# Fitting a minibinder to a secreted Flavobacteriaceae protein

How can a binder cover a hydrophobic surface when charged groups crowd in around it? This site on a secreted protein from Flavobacteriaceae posed that problem: its strands mixed aromatic and aliphatic side chains with glutamates and arginines, and largely polar loops lay alongside. All structures and binding outcomes here were computed, and none came from an assay.

Target sequence: MYKKALIFLGLCAAMVSCTSDEENPFLITPTQVGPLKKEVKINQLDSIFQNDSIVRQTSGPDDFRSTDEIKIFGEDGAALMSLEPLQEFDSTSTIGYIRILDARYETKNGLNVNSTFKDIMENYTISRIENTINSAVVFLDEINAYITIDKTQLPSNLRYDTDSKIMASQIPDDAKIKYFMIYWN

Starting binder, 91 residues: MIIIKMYKDNNKQPRELYIDKNGIGLKDSYGQESEIDNPEVRALLGPTEKGKLMKKLLEVAKSDLSEEERNKKLEEIRKEFKFDRIEYIKE

Folding the sequences together gives this model.
Amino acid sequence: MYKKALIFLGLCAAMVSCTSDEENPFLITPTQVGPLKKEVKINQLDSIFQNDSIVRQTSGPDDFRSTDEIKIFGEDGAALMSLEPLQEFDSTSTIGYIRILDARYETKNGLNVNSTFKDIMENYTISRIENTINSAVVFLDEINAYITIDKTQLPSNLRYDTDSKIMASQIPDDAKIKYFMIYWN
Amino acid sequence: MIIIKMYKDNNKQPRELYIDKNGIGLKDSYGQESEIDNPEVRALLGPTEKGKLMKKLLEVAKSDLSEEERNKKLEEIRKEFKFDRIEYIKE
Repeated sequence: MYKKALIFLGLCAAMVSCTSDEENPFLITPTQVGPLKKEVKINQLDSIFQNDSIVRQTSGPDDFRSTDEIKIFGEDGAALMSLEPLQEFDSTSTIGYIRILDARYETKNGLNVNSTFKDIMENYTISRIENTINSAVVFLDEINAYITIDKTQLPSNLRYDTDSKIMASQIPDDAKIKYFMIYWN
Repeated sequence: MIIIKMYKDNNKQPRELYIDKNGIGLKDSYGQESEIDNPEVRALLGPTEKGKLMKKLLEVAKSDLSEEERNKKLEEIRKEFKFDRIEYIKE
């Protein structure tokens, strides 16, 4: 007389995948801005952004010393990013510079164009701060990025002095990002 | 105000680097400014021809050079970057 001992073979392969970052279309990593990877060439942009609008602000060879800037707009018309090839006017070039324009783009630590200087200090090691006429330029080499903080946000003794070193302690916690830039060179 | 005008063609508008009380900027030969074309940041980051040009122009504009020293440096820039003429204006 068989006793039905129902040994339920549970699925042992029930893996809880909690990582959604790799599928995030707005993720910033040291080598990626959403679908844009560090190895991408200029001649691949139409394929990568085929649902987006790509506008080239090129004056071309007829307008000497112009820059080869490419602006990308989403389907909703939002400005997503501006980029420049590492080698200007070379369709086989990789990308040298990216300006992040849309706040949906975030690093894993949540850094975006709306972040404050406090957010940066709490989540990243500042590699260096450069003093320029218009801006304090804050480098985050671990993610191949820099941000600029307009000097009007700094104490008045720093606003017109381009020779002194700017210390992180001199930048207000609530200082806002002017430019959020990725550099791949 | 300092303005450095860089001419490539006798009949075309020059590119301009300018410094005034509001900051520093670069205008292309159509008079348009680029959001990516911050001259100072380009000078810090760029191994590119544009980055090298911006670094040299900023050295001239920010330094307390004699007229002779300034004109010598501007002529070096003109030759290196193959401009036809560079004009320096201080107002």

Each candidate carried one or two swaps in the binder and was compared with the running best, initially the starting design.

## The binder's loops and first helix

The first candidate swapped Y to H at position 30 and R to V at position 42. In a loop, Y30 had rested against target D63, while R42, in the first helix, had formed a salt bridge with target E84 and touched target Y97. The variant was predicted to associate about as readily as the running best and was not kept. H30 only grazed target T58 and S59, and V42 barely reached target Y97. The salt bridge may have been worth little, as is common for ion pairs competing with water.

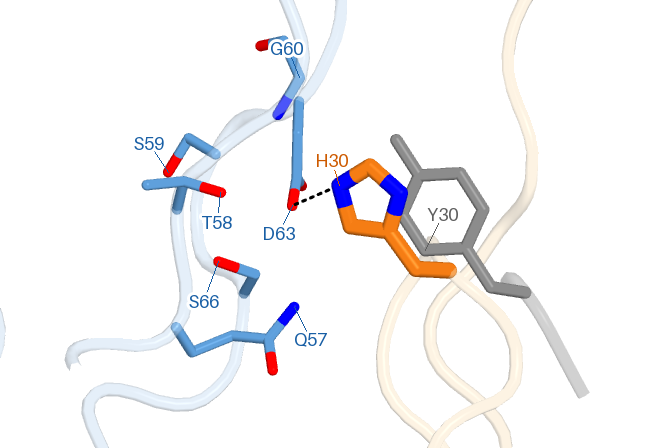
Y to H at position 30, with the old side chain gray, the new one orange, and target residues including T58, S59 and D63 blue. The close-ups each come from a single predicted structure, whose polar contacts are dashed; the text counts only contacts that most of the models share.

Next came E to L at position 35 and I to R at position 36, both in a loop. E35 had paired with target R99, and I36 had lain against target S82 and L83. Against the running best, the prediction was worse, and the pair was dropped. No reliable pose emerged, but removing an ion pair or forcing a charge into a packing site could each have hurt.

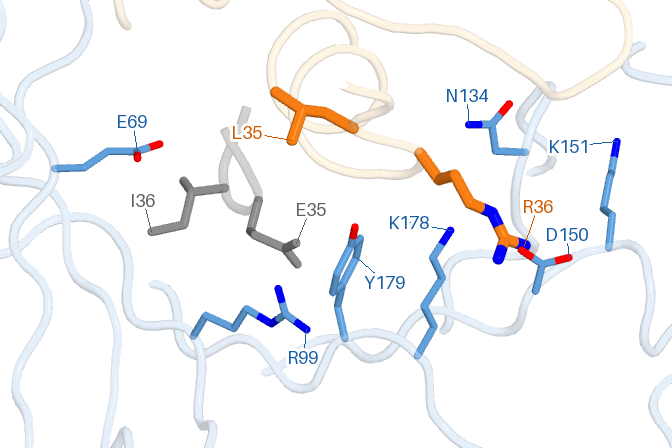
E to L at position 35 and I to R at position 36, laid onto the earlier pose, with target residues including E69 and R99.

Another candidate combined I to L at position 24 with R to E at position 42. I24, in the third strand, had touched target I133, and R42 had contacted target E84 and Y97. The bottom line was improved predicted binding, making this the running best. L24 still touched target I133 and added a backbone hydrogen bond to target N134, while binder E35 gained a salt bridge with target K71 and a backbone hydrogen bond to target R99. These gains may have outweighed placing E42 beside the like charge of target E84, though neither swap was tested alone.

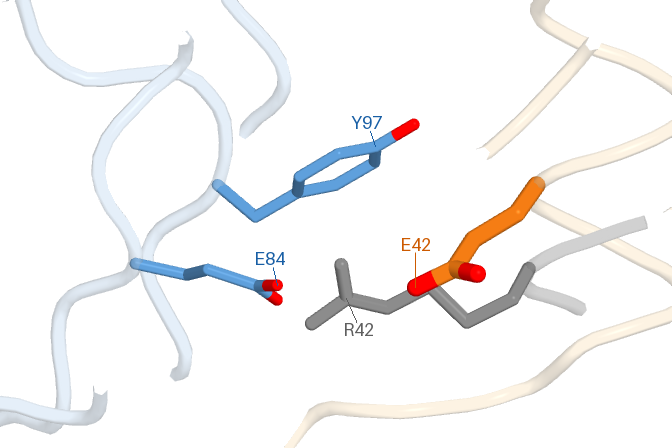
R to E at position 42, with target E84 and Y97.

Within the first helix, E to H at position 40 accompanied L to F at position 44. E40 had nestled against target T132 and I133, hydrogen bonding to the former and to the latter's backbone, and L44 had touched target E130. This variant was expected to associate far less readily and was discarded. Without a trustworthy pose, lost hydrogen bonds and added aromatic bulk both remained possible causes.

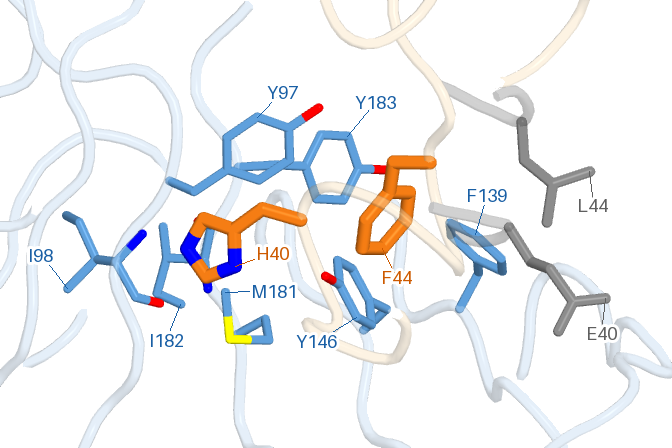
E to H at position 40 and L to F at position 44, laid onto the earlier pose, with target residues including Y97, F139 and Y146.

The swap of L to F at position 24 came with L to P at position 45. L24 had contacted target I133 and N134, and L45 had sat among the target aromatics Y97, F139, Y146 and Y183. Compared with the running best, the computed result was far worse, and neither swap was kept. The pose was uncertain. Proline lacks the amide hydrogen that helices use and may have distorted the first helix, but the larger residue at 24 could also have contributed.

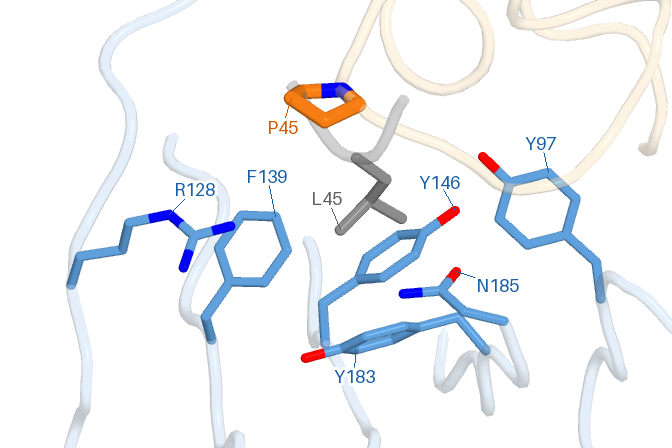
L to P at position 45, with target residues including Y97, F139, Y146 and Y183.

Back in the loop, S to G at position 34 joined E to I at position 35. S34 had hydrogen bonded to target E69. E35, near that same acid, had held a salt bridge with target K71 and a backbone hydrogen bond to target R99. The verdict was much poorer predicted binding, so the running best stood. No dependable pose was found; losing two polar side chains and loosening the loop with glycine were plausible causes.

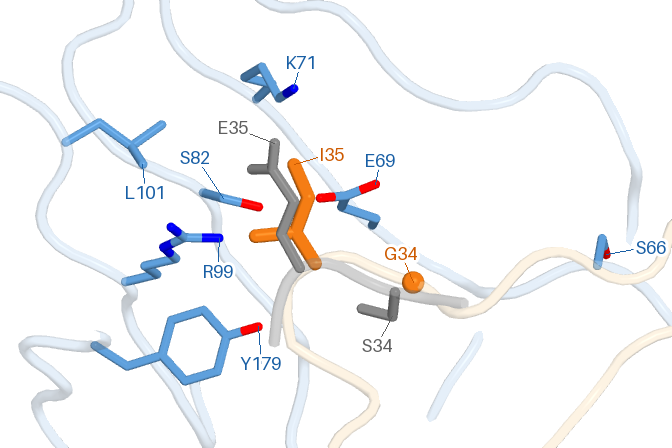
S to G at position 34 and E to I at position 35, with target residues including E69, K71 and R99.

## Along the target's loops

A single swap, Q to P at position 13, altered a loop residue with no steady target contact. The variant was predicted to associate more readily and became the running best. P13 only brushed target F64, but nearby binder R15 gained a hydrogen bond to the backbone of target S66. Proline restricts backbone rotation, so it may have helped by holding its neighbors in place.

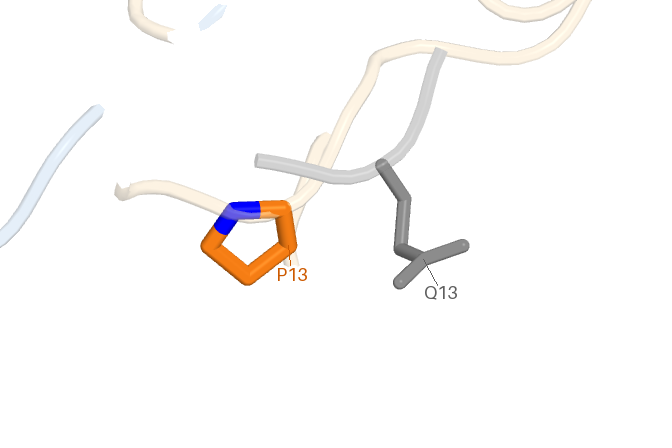
Q to P at position 13, with no target residue close enough to draw.

The next candidate changed L to K at position 24, where leucine had touched target I133 and made a backbone hydrogen bond to target N134. Set against the running best, it was modelled as far worse and was dropped. The binder shifted, leaving K24 just within reach of target T162 and D163. New contacts formed with target T67 and Y97, but binder E35, I36 and V41 lost theirs with target R99, L83 and V137, respectively. A charged side chain probably suited the nonpolar target I133 poorly.

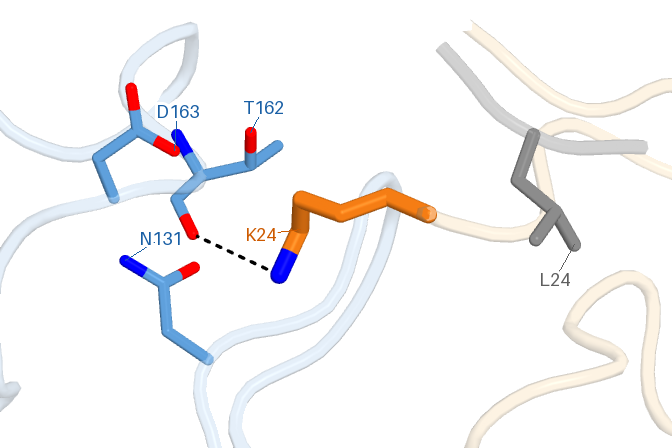
L to K at position 24, with the old binder laid onto the new pose beside target N131, T162 and D163.

Then E to H at position 40 was tried alone. E40 had lain against target T132 and I133 and hydrogen bonded to the latter's backbone. The upshot was much poorer predicted binding, and glutamate stayed. Although no pose could be trusted, this swap evidently needed no change at 44 to do harm. A carboxylate readily accepts hydrogen bonds from backbone amides, and histidine probably could not reproduce that geometry.

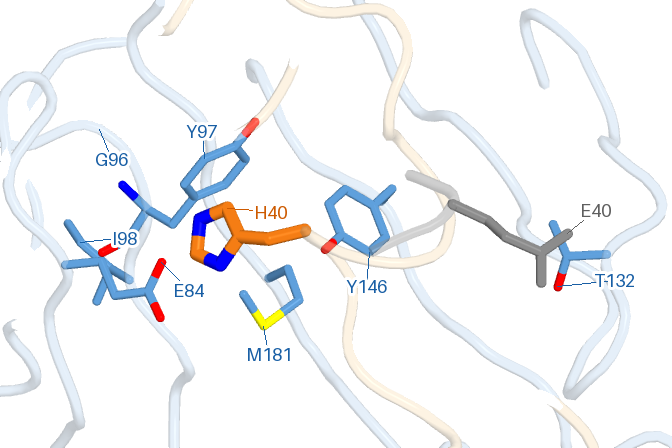
E to H at position 40, laid onto the earlier pose, with target residues including Y97, T132 and Y146.

Swapping S to D at position 34 replaced the hydroxyl that had bonded to target E69. This variant was expected to associate less readily and was set aside. D34 scarcely touched target T67, and binder E35 lost its salt bridge with target K71, although binder D28 gained one with target R65. Aspartate likely fitted poorly because it offered target E69 a like charge in place of a hydrogen bond donor.

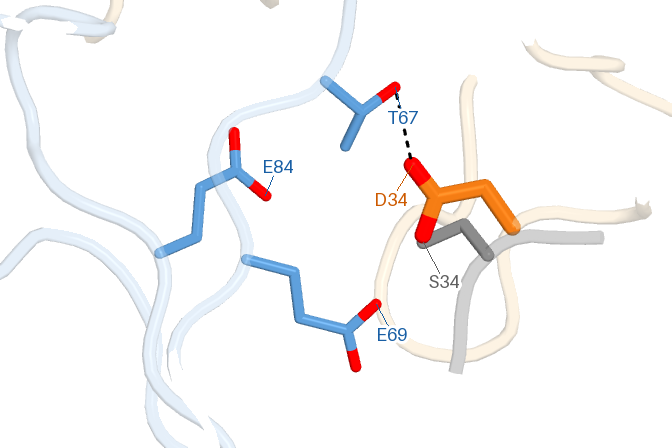
S to D at position 34, with target T67, E69 and E84.

## The target's strands and their rim

One candidate paired S to A at position 34 with V to L at position 41. S34 had bonded to target E69, and helical V41 had fitted against target V137, F139 and Y146. Relative to the running best, the prediction was far worse, and both swaps were dropped. With no reliable pose, the missing hydroxyl could not be separated from possible crowding by leucine.

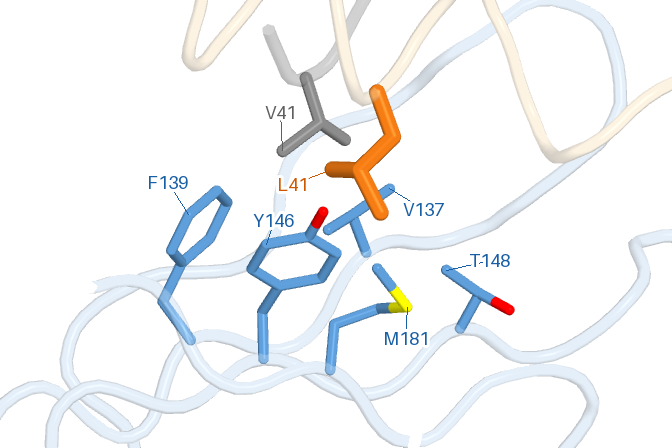
V to L at position 41, with target residues including V137, F139 and Y146.

Next, R to F at position 15 came with I to L at position 36. R15, in the second strand, had touched target S66 and T67, bonded to the former's backbone and paired with target E88. I36 had covered target S82, L83, E84 and M181. The result was much poorer computed binding, leaving the running best unchanged. F15 leaned on target R65, while L36 touched target E69, S82, L83, E84 and R99. Losing arginine's polar contacts was a plausible cost, though altered packing at 36 may also have mattered.

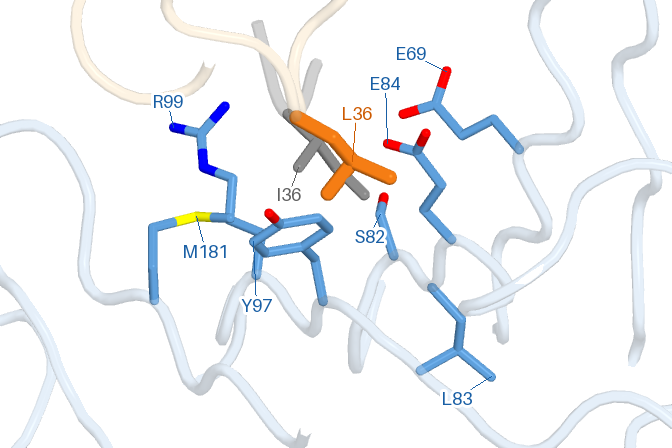
I to L at position 36, with target residues including S82, L83, E84 and M181.

Another pairing was Y to W at position 30 and L to T at position 45. Y30 had hydrogen bonded to the backbone of target F64, and L45 had touched target Y97, F139, Y146 and Y183. The variant was predicted to associate about as readily as the running best and was not adopted. W30 lay along target T58 through P61, while T45 hydrogen bonded to target Y97 and still touched target F139 and Y183. The new contacts may have offset the reduced aromatic packing.

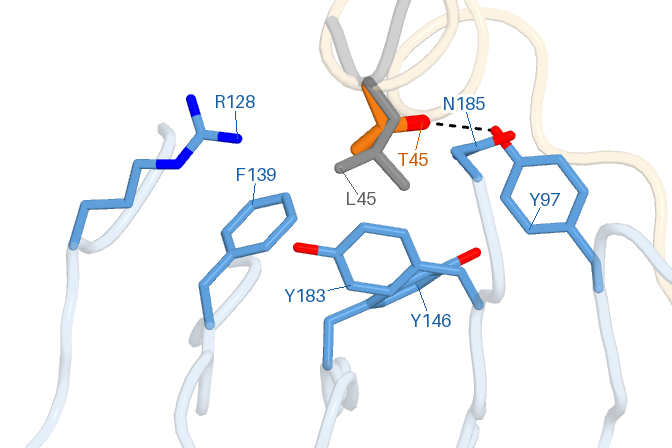
L to T at position 45, with target residues including Y97, F139 and Y183.

The swap of K to V at position 12 accompanied E to L at position 42. Loop residue K12 had rested on target F64, and E42 had touched target Y97 close to target E84. Against the running best, this candidate was computed to be better and took its place. V12 grazed target D63 and L42 kept the contact with target Y97, while binder R15 lost its backbone bond to target S66. Relief of charge repulsion may have helped, but position 42 was never changed alone, and its earlier variants showed no simple charge preference.

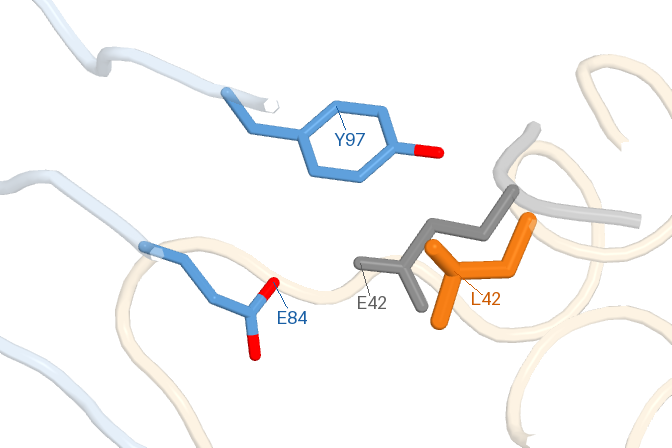
E to L at position 42, with target E84 and Y97.

Then came L to T at position 24 and Y to R at position 30. L24 had contacted target I133 and N134, and Y30 had touched and hydrogen bonded to target D63. The bottom line was improved predicted binding, and both swaps were kept. T24 only skimmed target I133, as R30 did target Q57 through G60. Elsewhere, binder R15, N22 and D28 gained contacts with target E88, N134 and S66, respectively, while some packing on target I133 and Y97 disappeared. These mixed changes did not clearly explain the gain.

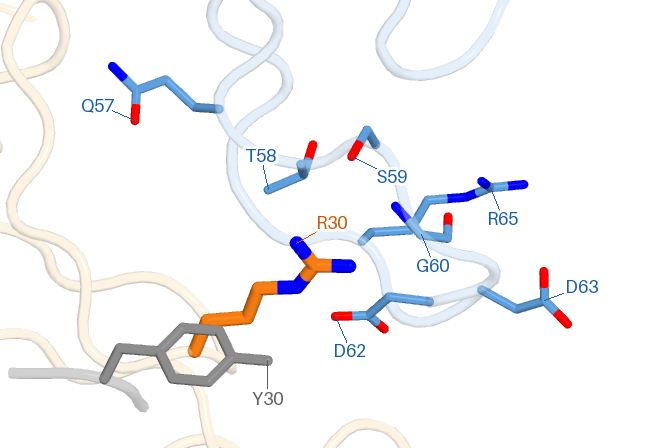
Y to R at position 30, with target residues including Q57 through G60 and D63.

## The whole interface

That candidate was the best overall, predicted to bind far better than the start, from which it differed by V12, P13, T24, R30 and L42.

Final binder: MIIIKMYKDNNVPPRELYIDKNGTGLKDSRGQESEIDNPEVLALLGPTEKGKLMKKLLEVAKSDLSEEERNKKLEEIRKEFKFDRIEYIKE

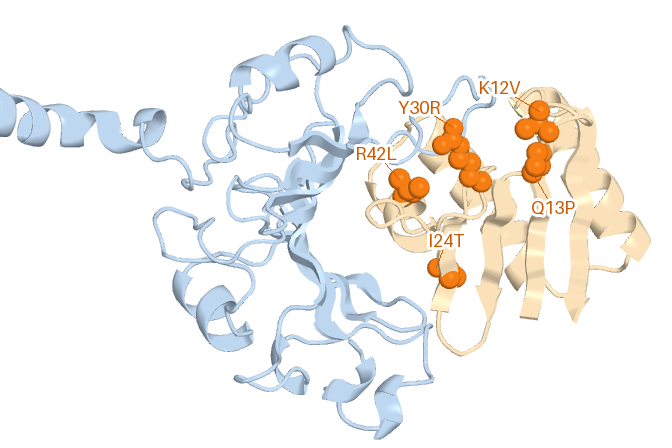
The final complex, with the target pale blue, the binder pale orange, and side chains that differ from the start as orange spheres.

The predictions favored nonpolar packing on the target's strands, carried by binder I36, V41, L44 and L45, with specific polar contacts around it. Single swaps gave the clearest support for glutamate at 40, facing the backbone of target I133, and serine at 34, facing target E69. Paired swaps also suggested keeping an acid at 35 for target K71 and arginine at 15 for target E88.

Proline was favored at loop position 13, as was a modest, uncharged side chain at 24, while positions 30 and 42 accepted varied chemistry. The predictions argued against lysine at 24, aspartate at 34 and histidine at 40. Less certainly, they discouraged arginine or leucine at 36, extra bulk at 24, 41 or 44, and proline at helical position 45, where threonine appeared tolerable.